Nanobody variants against an ApeA N-terminal domain-containing protein

The target is an ApeA N-terminal domain-containing protein from Pseudomonas: MRLTNTSPDDITLKGTDPEGDKIYLKVTSSDLGNHQVIDSLLHSAFAYETKPLLCFFYIYQIFELLLEEIYQTEQSRIVDDLIIAAGDSSKAKEALEKAQRISSEKKRIGLLATEYSKQHGTLANLKTSCNILLKLMGRSEGTTFEEYFYSIRNFLFHQYRDFPSSQEQLLKDVIYDVRECLPGILCDFKKPIKLPV

The starting nanobody, numbered sequentially rather than by an antibody scheme: EVQLLESGGGEVQPGGSLRLSCAASGFTIPSYFISWYRQAPGKQREWVSTILRSGYALYAESVKGRFTISRDNAKNTLYLQMSSLRAEDTAVYYCAKLDNGYDPENPGSYKYWGQGTLVTVKP

Here is the predicted structure of the unmutated complex.
């Protein structure tokens, strides 16, 4: 990531949030692939006329690209670890335990927030807006990023047709908060040397 | 420095109306979730209403349909329009800024509170 007040790689997207303001995004991390796809999704998610539900779907596709990067990185490392373990059952067990940490989308969302793009305290507003929405929809609230954010995704992806139009404003708060977090998540994305045990 | 300053309390007859104000300084109201709470004598603070950054309003069941939360972003001021007031609405009313908590109905989610304004509904 190259971030200075004079950086030539700063990206400015043409588009406004629902409040009509222009949104400037920092350059995505060099550890990420798919920069053109991410830029296109950001443009769609930040377009003024994008409805909140559709905006969330575009944003989540960006997260899916991040989760795929995590999966590919950790899968490759696990394969290498298994090759090195060769007959050592303790080392092989460690490698298989790492496989469980990446086995589901929810777990990879957790790794995103804790290991790949650590966001110290900047997620508090998103946690609040997600949990308010979950509570009002009769869903379990979450304490960790993967608990509340993945629960929102599951609700919206599986029950979006049942989403009350009178509560669409609550989704706007979630959208606003994830838009506030997303530039930092993208800029600070870095492949860790290794996952802690 | 974050400050919240409530005003507009007073005495009113049952069925009457009042509008409370909360002037904020040190932050911008539309950037945060802001709530009204109330505390009757000898009772714990009770959640009344929250306005979200989008302008979406949440209300306690006991006040739904009678109270309206609103804000004026140019004046950086939060309002609570109270109507059809009842004796059980007698309380000190506080505004509060939601900080790192995620449950607007939990007083522990709020670090910054105003000093309060007293509303008395005569029996």
């Amino acid at each position: 990531m190259r971030l200075t007040n004079t950086s030539p790689d700063d990206i400015t997207l043409k588009g406004t949030d629902p409040e009509g303001d222009k949104i400037y995004l920092k350059v995505t991390s060099s550890d990420l692939g798919n920069h053109q796809v991410i830029d296109s999704l950001l443009h769609s998610a930040f377009a003024y006329e994008t409805k909140p539900l559709l905006c969330f779907f575009y944003i989540y596709q960006i997260f899916e690209l991040l989760l795929e990067e995590i999966y590919q990185t950790e899968q490759s490392r696990i394969v290498d670890d298994l090759i090195i373990a060769a007959g050592d059952s303790s080392k092989a067990k460690e490698a298989l335990e790492k496989a469980q940490r990446i086995s589901s989308e929810k777990k990879r969302i957790g790794l995103l927030a804790t290991e790949y793009s650590k966001q110290h305290g900047t997620l508090a507003n998103l946690k609040t807006s997600c949990n308010i929405l979950l509570k009002l929809m009769g869903r379990s609230e979450g304490t960790t990023f993967e608990e509340y954010f993945y629960s929102i995704r599951n609700f919206l992806f599986h029950q979006y047709r049942d989403f009350p139009s009178s509560q669409e404003q609550l989704l706007k708060d979630v959208i606003y908060d994830v838009r506030e977090c997303l530039p930092g998540i993208l800029c600070d994305f870095k492949k860790p040397i290794k996952l802690p045990v | 420095e974050v400050q919240l300053l409530e005003s507009g309390g007073g005495e009113v007859q049952p069925g009457g109306s009042l509008r409370l104000s909360c002037a904020a300084s040190g932050f911008t109201i539309p950037s945060y979730f802001i709530s009204w709470y109330r505390q009757a004598p000898g009772k714990q603070r009770e959640w009344v209403s929250t306005i979200l950054r989008s302008g979406y309003a949440l209300y306690a069941e006991s006040v739904k349909g009678r109270f309206t939360i609103s804000r004026d972003n140019a004046k950086n001021t939060l309002y609570l329009q109270m109507s059809s007031l009842r004796a059980e609405d007698t309380a000190v009313y506080y505004c509060a800024k939601l900080d790192n908590g995620y449950d607007p109905e939990n007083p522990g989610s709020y670090k910054y509170w105003g000093q309060g304004t007293l509303v008395t509904v005569k029996p």

All structures here are generated by a model, and all effects on binding are predicted from them rather than measured.

F33V shrinks a CDR1 residue whose ring lies against the target's Thr128, Ser129, Ile132 and Asp173. Computationally, the binder carrying F33V binds far better than the starting design. Val33 touches only Ile132, while the binder's Tyr102 leaves target Lys127 and Thr128 for Ile132, Lys135 and a hydrogen bond to Glu141. The smaller side chain may let CDR3 settle better against the helix. F33V is carried forward.

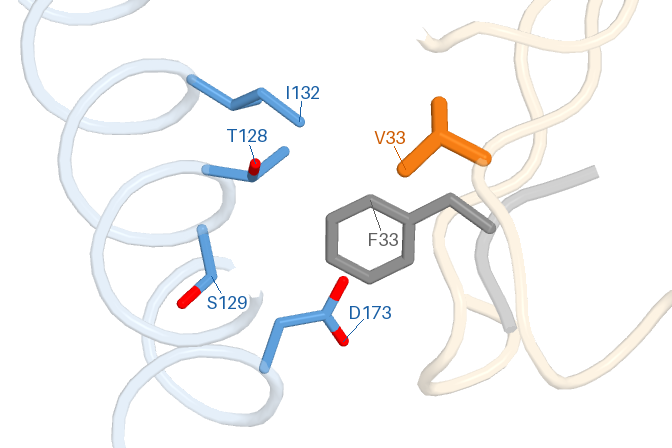
F33V beside Thr128, Ser129, Ile132 and Asp173, with the old side chain gray, the new one orange and target residues blue. In every panel, a dashed line is a polar contact in that particular model; the text counts only contacts that most of the models share.

R53T replaces a CDR2 arginine that forms salt bridges with target Asp173 and Asp177, plus a backbone hydrogen bond to Asp173. When introduced into this binder, R53T is predicted to impair binding severely. The model cannot place the variant reliably. Threonine is short and neutral, so it presumably leaves both acids without their charged partner.

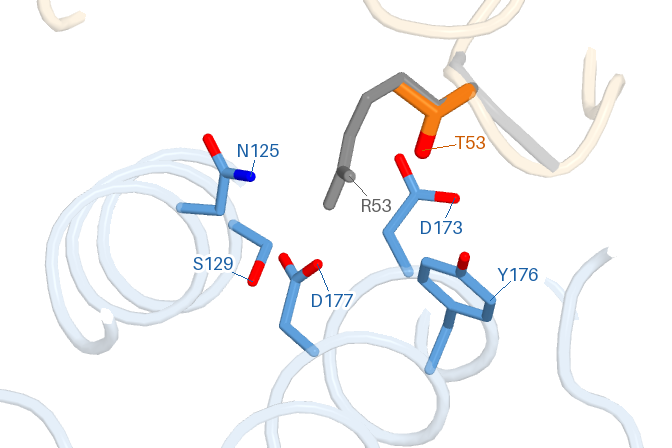
R53T laid onto the earlier pose, near target Asp173, Tyr176 and Asp177.

Y102R changes the CDR3 tyrosine that rests on target Asn131, Ile132 and Lys135 and hydrogen-bonds to Glu141. Per the model, Y102R probably lowers affinity a great deal. No dependable binding mode emerges. Arginine could in principle pair with Glu141, but it lacks the aromatic ring and may be repelled by Lys135.

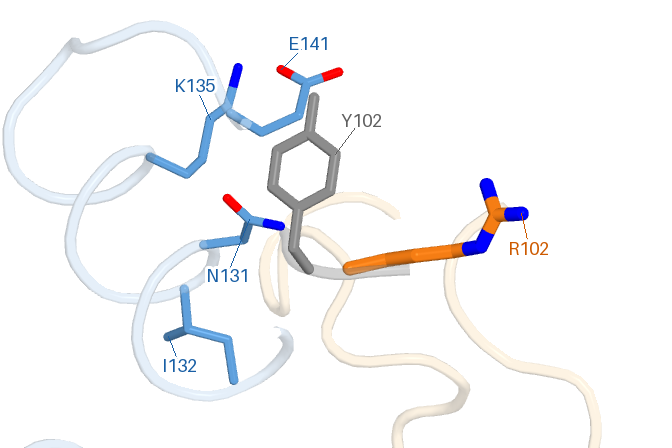
Y102R laid onto the earlier pose, with target Asn131, Ile132, Lys135 and Glu141.

R53K puts lysine in place of the arginine paired with target Asp173 and Asp177. Predicted binding after R53K is greatly reduced. Lys53 keeps the backbone hydrogen bond and the Asp177 salt bridge but loses the bridge to Asp173, and the binder's Tyr102 comes off target Ile132. Charge alone seems insufficient, perhaps because arginine's broad guanidinium group engages these acids better than a single amine.

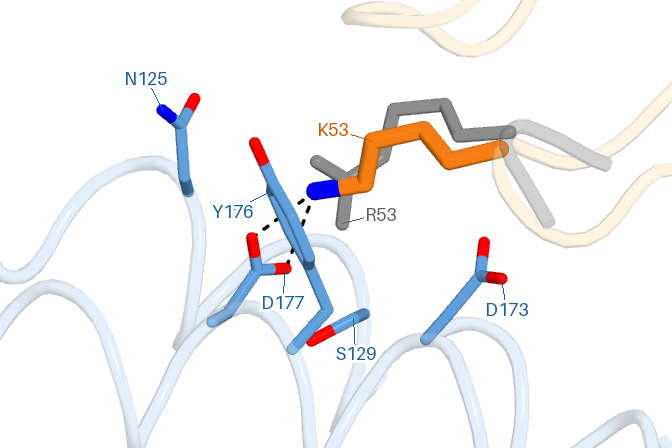
R53K with target Asp173, Tyr176 and Asp177.

S54D alters a CDR2 serine that touches target Lys172 and makes both backbone and side-chain hydrogen bonds to Asp173. Of the best design so far and the S54D variant, the former is by far the better predicted binder. The variant has no convincing docked structure. A larger, negative side chain beside Asp173 likely trades a hydrogen bond for crowding and repulsion.

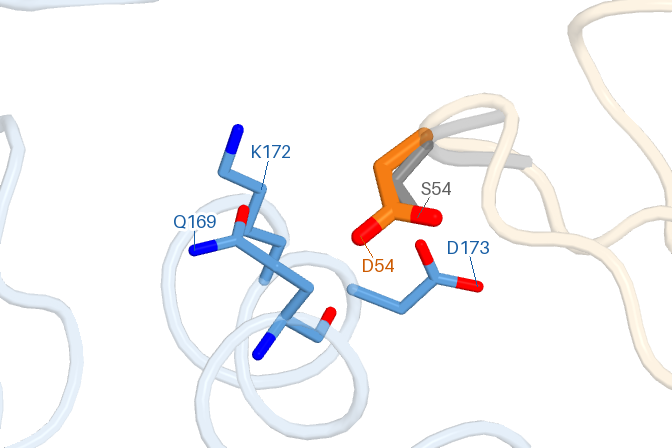
S54D laid onto the earlier pose, near target Gln169, Lys172 and Asp173.

P104I replaces a CDR3 proline that only grazes target Ile132. In the P104I variant, modelled recognition of the target is much better. Ile104 reaches target Leu136, and the binder's Leu58 and Tyr102 gain contacts with Leu170 and Thr128, respectively. Tyr102 gives up target Lys135 and its hydrogen bond to Glu141, and binder Asp103 loses its salt bridge to Lys135. Added hydrophobic packing, perhaps helped by a freer backbone, appears to outweigh these losses. P104I is kept alongside F33V.

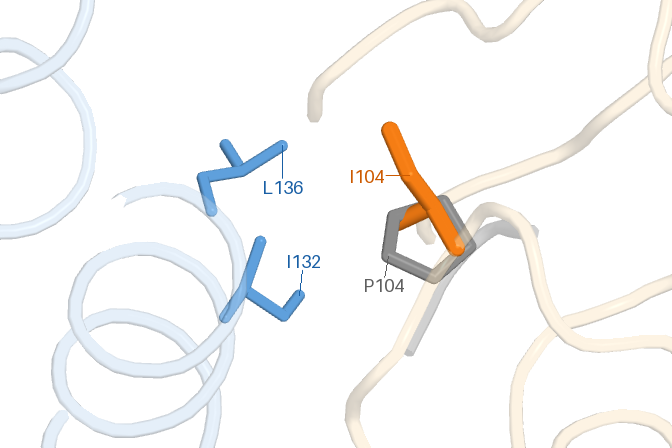
P104I with target Ile132 and Leu136.

I104L moves the branch point of the side chain lying on target Leu136. Computationally, this variant binds comparably to the best design so far. Leu104 contacts target Ile132 instead, suggesting that either aliphatic residue can find a place on this nonpolar patch. Ile104 stays.

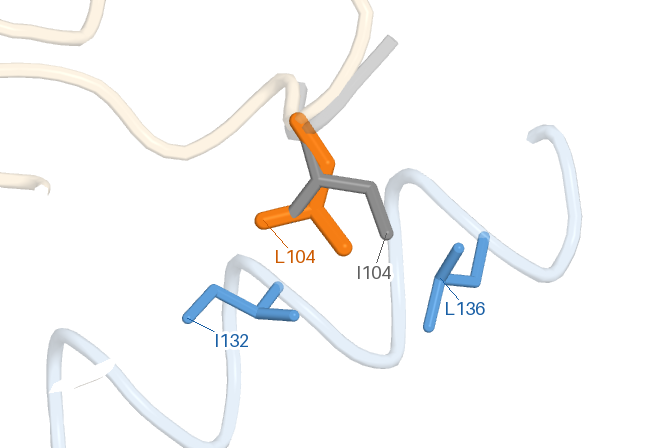
I104L with target Ile132 and Leu136.

D103Q lengthens and neutralizes a CDR3 residue that sits against target Lys135. In this binder, the mutation is expected to impair binding sharply. Gln103 merely brushes target Glu141, and contacts with target Ile132 pass from the binder's Leu98 and Tyr102 to its Leu52 and Ile104. Aspartate may position the loop and attract Lys135 even without a steady salt bridge.

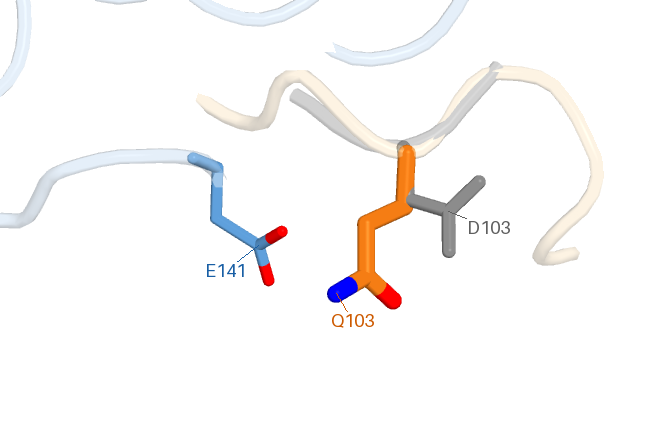
D103Q near target Glu141, with the earlier binder laid onto the new pose.

Y56M exchanges the CDR2 ring covering target Gln169 and Leu170 for a flexible thioether chain. Per the model, Y56M probably leaves affinity about where it is. Met56 covers the same residues, so the position seems to need nonpolar bulk more than a ring or hydroxyl. Tyr56 is retained.

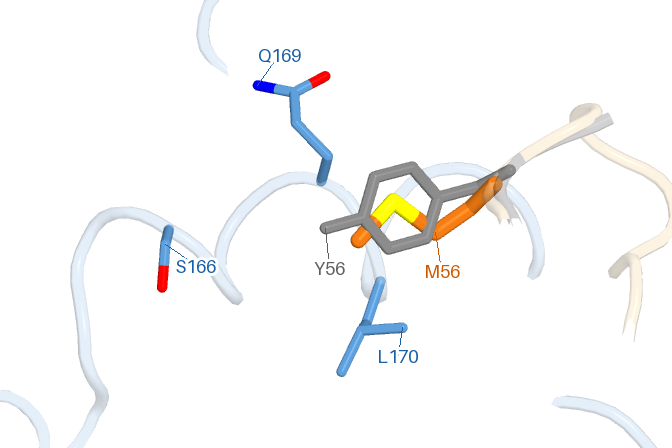
Y56M with target Ser166, Gln169 and Leu170.

L52N puts an amide in place of a CDR2 leucine in light contact with target Ile132, Leu170 and Asp173. Computed binding after L52N is much weaker, and the variant's placement is uncertain. Such slight contacts do not explain a loss this large, though leucine may support the loop or fill a space where a polar group is costly to bury.

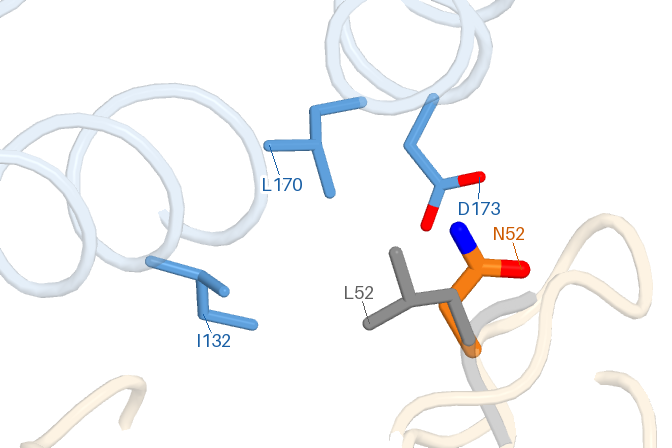
L52N laid onto the earlier pose, with target Ile132, Leu170 and Asp173.

Y56N substitutes asparagine for the tyrosine on target Gln169 and Leu170. Between this variant and the best design so far, the prediction strongly favors the latter. The model settles on no clear arrangement for the variant. Asparagine is probably too short and polar to supply the packing that tyrosine and methionine both offer.

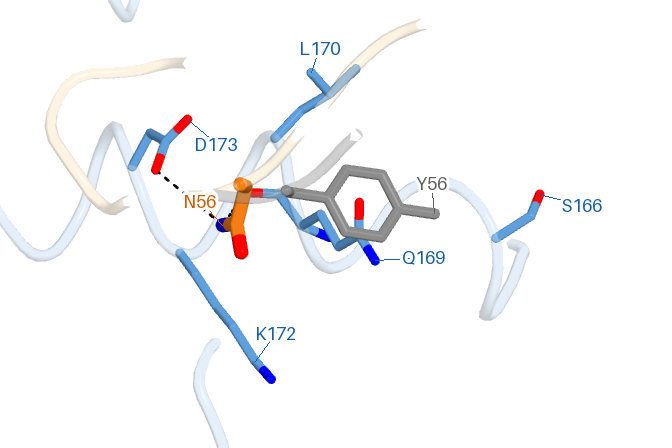
Y56N with target Gln169, Leu170 and their neighbors.

L98V shortens a CDR3 leucine that leans on target Ile132. In the L98V variant, predicted recognition is poorer. Val98 makes no lasting target contact, and although binder Asp103 regains its salt bridge to target Lys135, this apparently does not compensate. Valine likely lacks the reach.

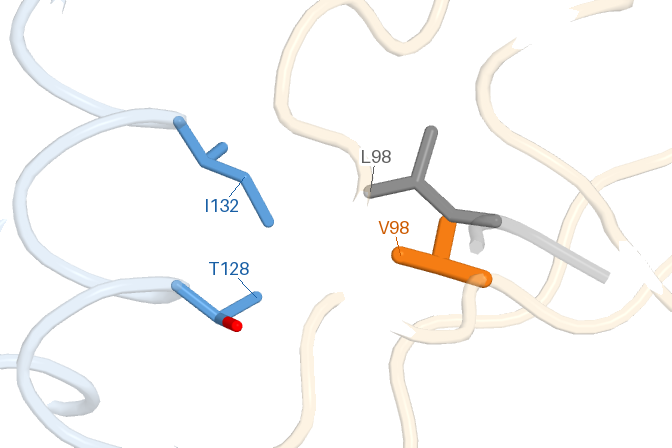
L98V with target Thr128 and Ile132.

R53H replaces the arginine that now holds a salt bridge to target Asp177 and a backbone hydrogen bond to Asp173. Computationally, the binder carrying R53H binds far worse than the best design so far. Its orientation on the target is unresolved. Histidine is shorter and mostly uncharged at neutral pH, which would make it a poor partner for these acids.

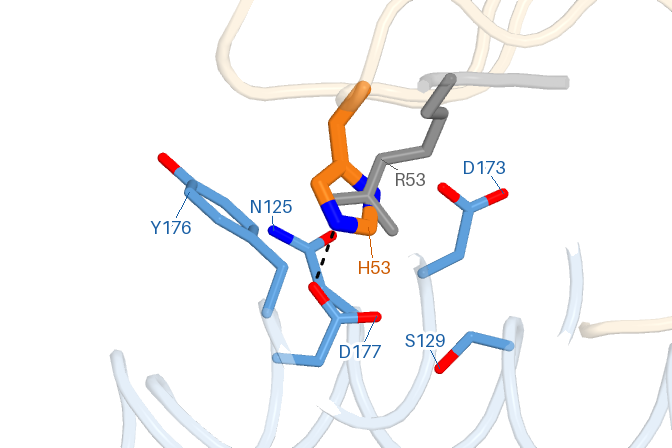
R53H with target Asp173, Tyr176 and Asp177.

S54N swaps the serine hydrogen-bonded to target Asp173, next to Lys172, for a neutral amide. Introducing it is predicted to impair binding heavily, and no trustworthy complex results. Since asparagine and aspartate both fare badly, size and hydrogen-bond geometry probably matter here beyond charge.

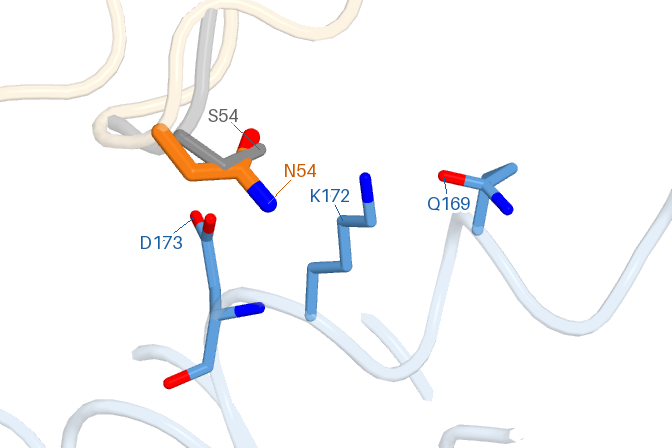
S54N laid onto the earlier pose, near target Gln169, Lys172 and Asp173.

E105T changes a CDR3 glutamate that pairs with target Lys135 in the starting design but has no stable partner in the best design so far. Per the model, E105T probably does not alter affinity appreciably. Thr105 also makes no persistent contact, consistent with a position now outside the interface. Glu105 remains.

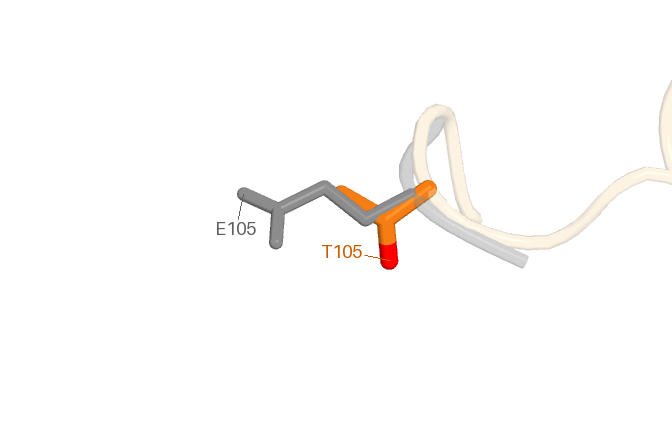
E105T, with no target residue near enough to be drawn.

Y102H places a smaller ring where tyrosine spans target Thr128, Asn131, Ile132 and Glu141. Modelled binding after Y102H is reduced. His102 hydrogen-bonds to Glu141 but no longer reaches Thr128, and the binder's Leu58 and Ile104 lose target Leu170 and Leu136, respectively. Broad packing seems to be worth more than the added hydrogen bond.

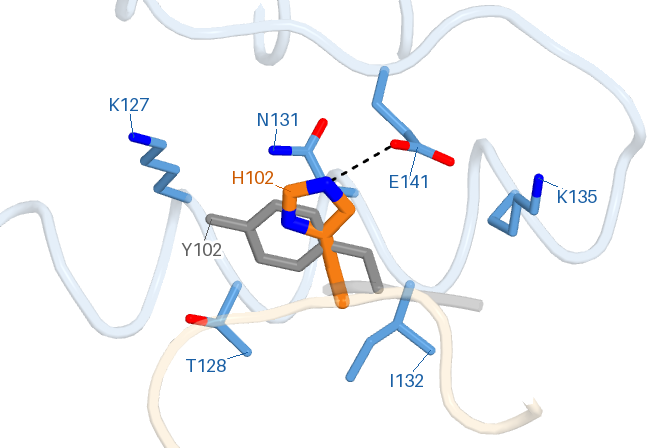
Y102H with target Thr128, Asn131, Ile132 and Glu141.

L98A trims the leucine on target Ile132 to a methyl group. Of the two designs, the better predicted binder is the one that keeps leucine. Ala98 finds no consistent contact, the nanobody shifts, and its Tyr102 leaves target Asn131 and Ile132. As with valine, the side chain appears too short to brace CDR3 against the helix.

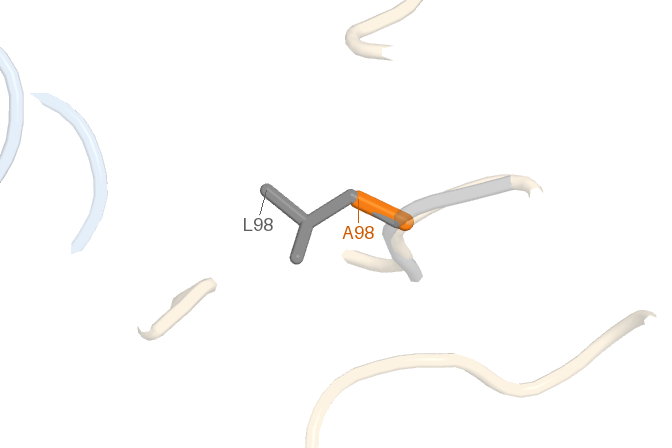
L98A with the earlier binder laid onto the new pose and no target residue near enough to be drawn.

Y102N puts a small amide in place of the ring that contacts target Thr128, Asn131, Ile132 and Glu141. In the Y102N variant, computed recognition is much poorer. Asn102 touches Asn131 and hydrogen-bonds to Glu141 but loses both Thr128 and Ile132. Together with the arginine variant and the milder loss with histidine, this points to a need for a large aromatic surface.

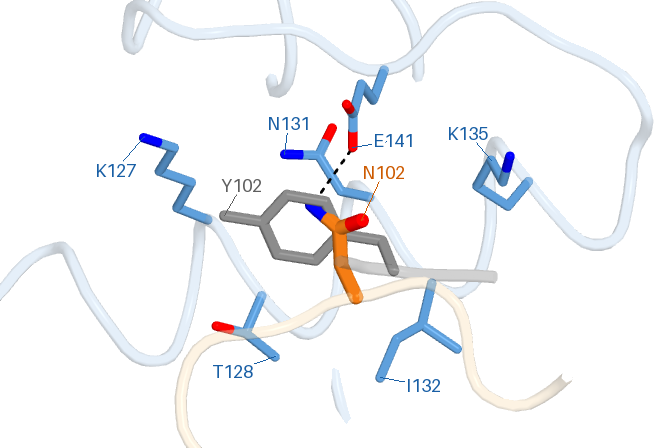
Y102N with target Thr128, Asn131, Ile132 and Glu141.

The best design overall is F33V/P104I, predicted to bind far better than the start, with moderate confidence in its modelled interface: EVQLLESGGGEVQPGGSLRLSCAASGFTIPSYVISWYRQAPGKQREWVSTILRSGYALYAESVKGRFTISRDNAKNTLYLQMSSLRAEDTAVYYCAKLDNGYDIENPGSYKYWGQGTLVTVKP

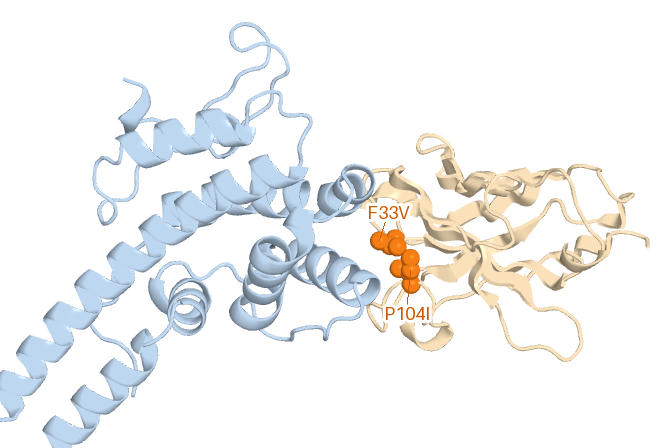
The final complex, with the target pale blue, the binder pale orange and the F33V/P104I side chains as orange spheres.

The predictions favor a binder that covers the target's helical residues Ile132, Leu136 and Leu170 with nonpolar side chains of suitable size. On the nanobody, that means valine rather than phenylalanine at 33, isoleucine or leucine rather than proline at 104, leucine at 52 and 98, tyrosine or methionine at 56, and tyrosine at 102. The binder's Leu58 also lies on this patch but is untested. For polar contacts, they favor binder Arg53 and Ser54 against target Asp173 and Asp177, and binder Asp103 beside target Lys135, while position 105 accepts glutamate or threonine.

The predictions argue against replacing the binder's Arg53, even with lysine, enlarging Ser54, shortening Leu98, putting asparagine at 52 or 56 or glutamine at 103, and giving up the Tyr102 ring for a smaller or charged side chain.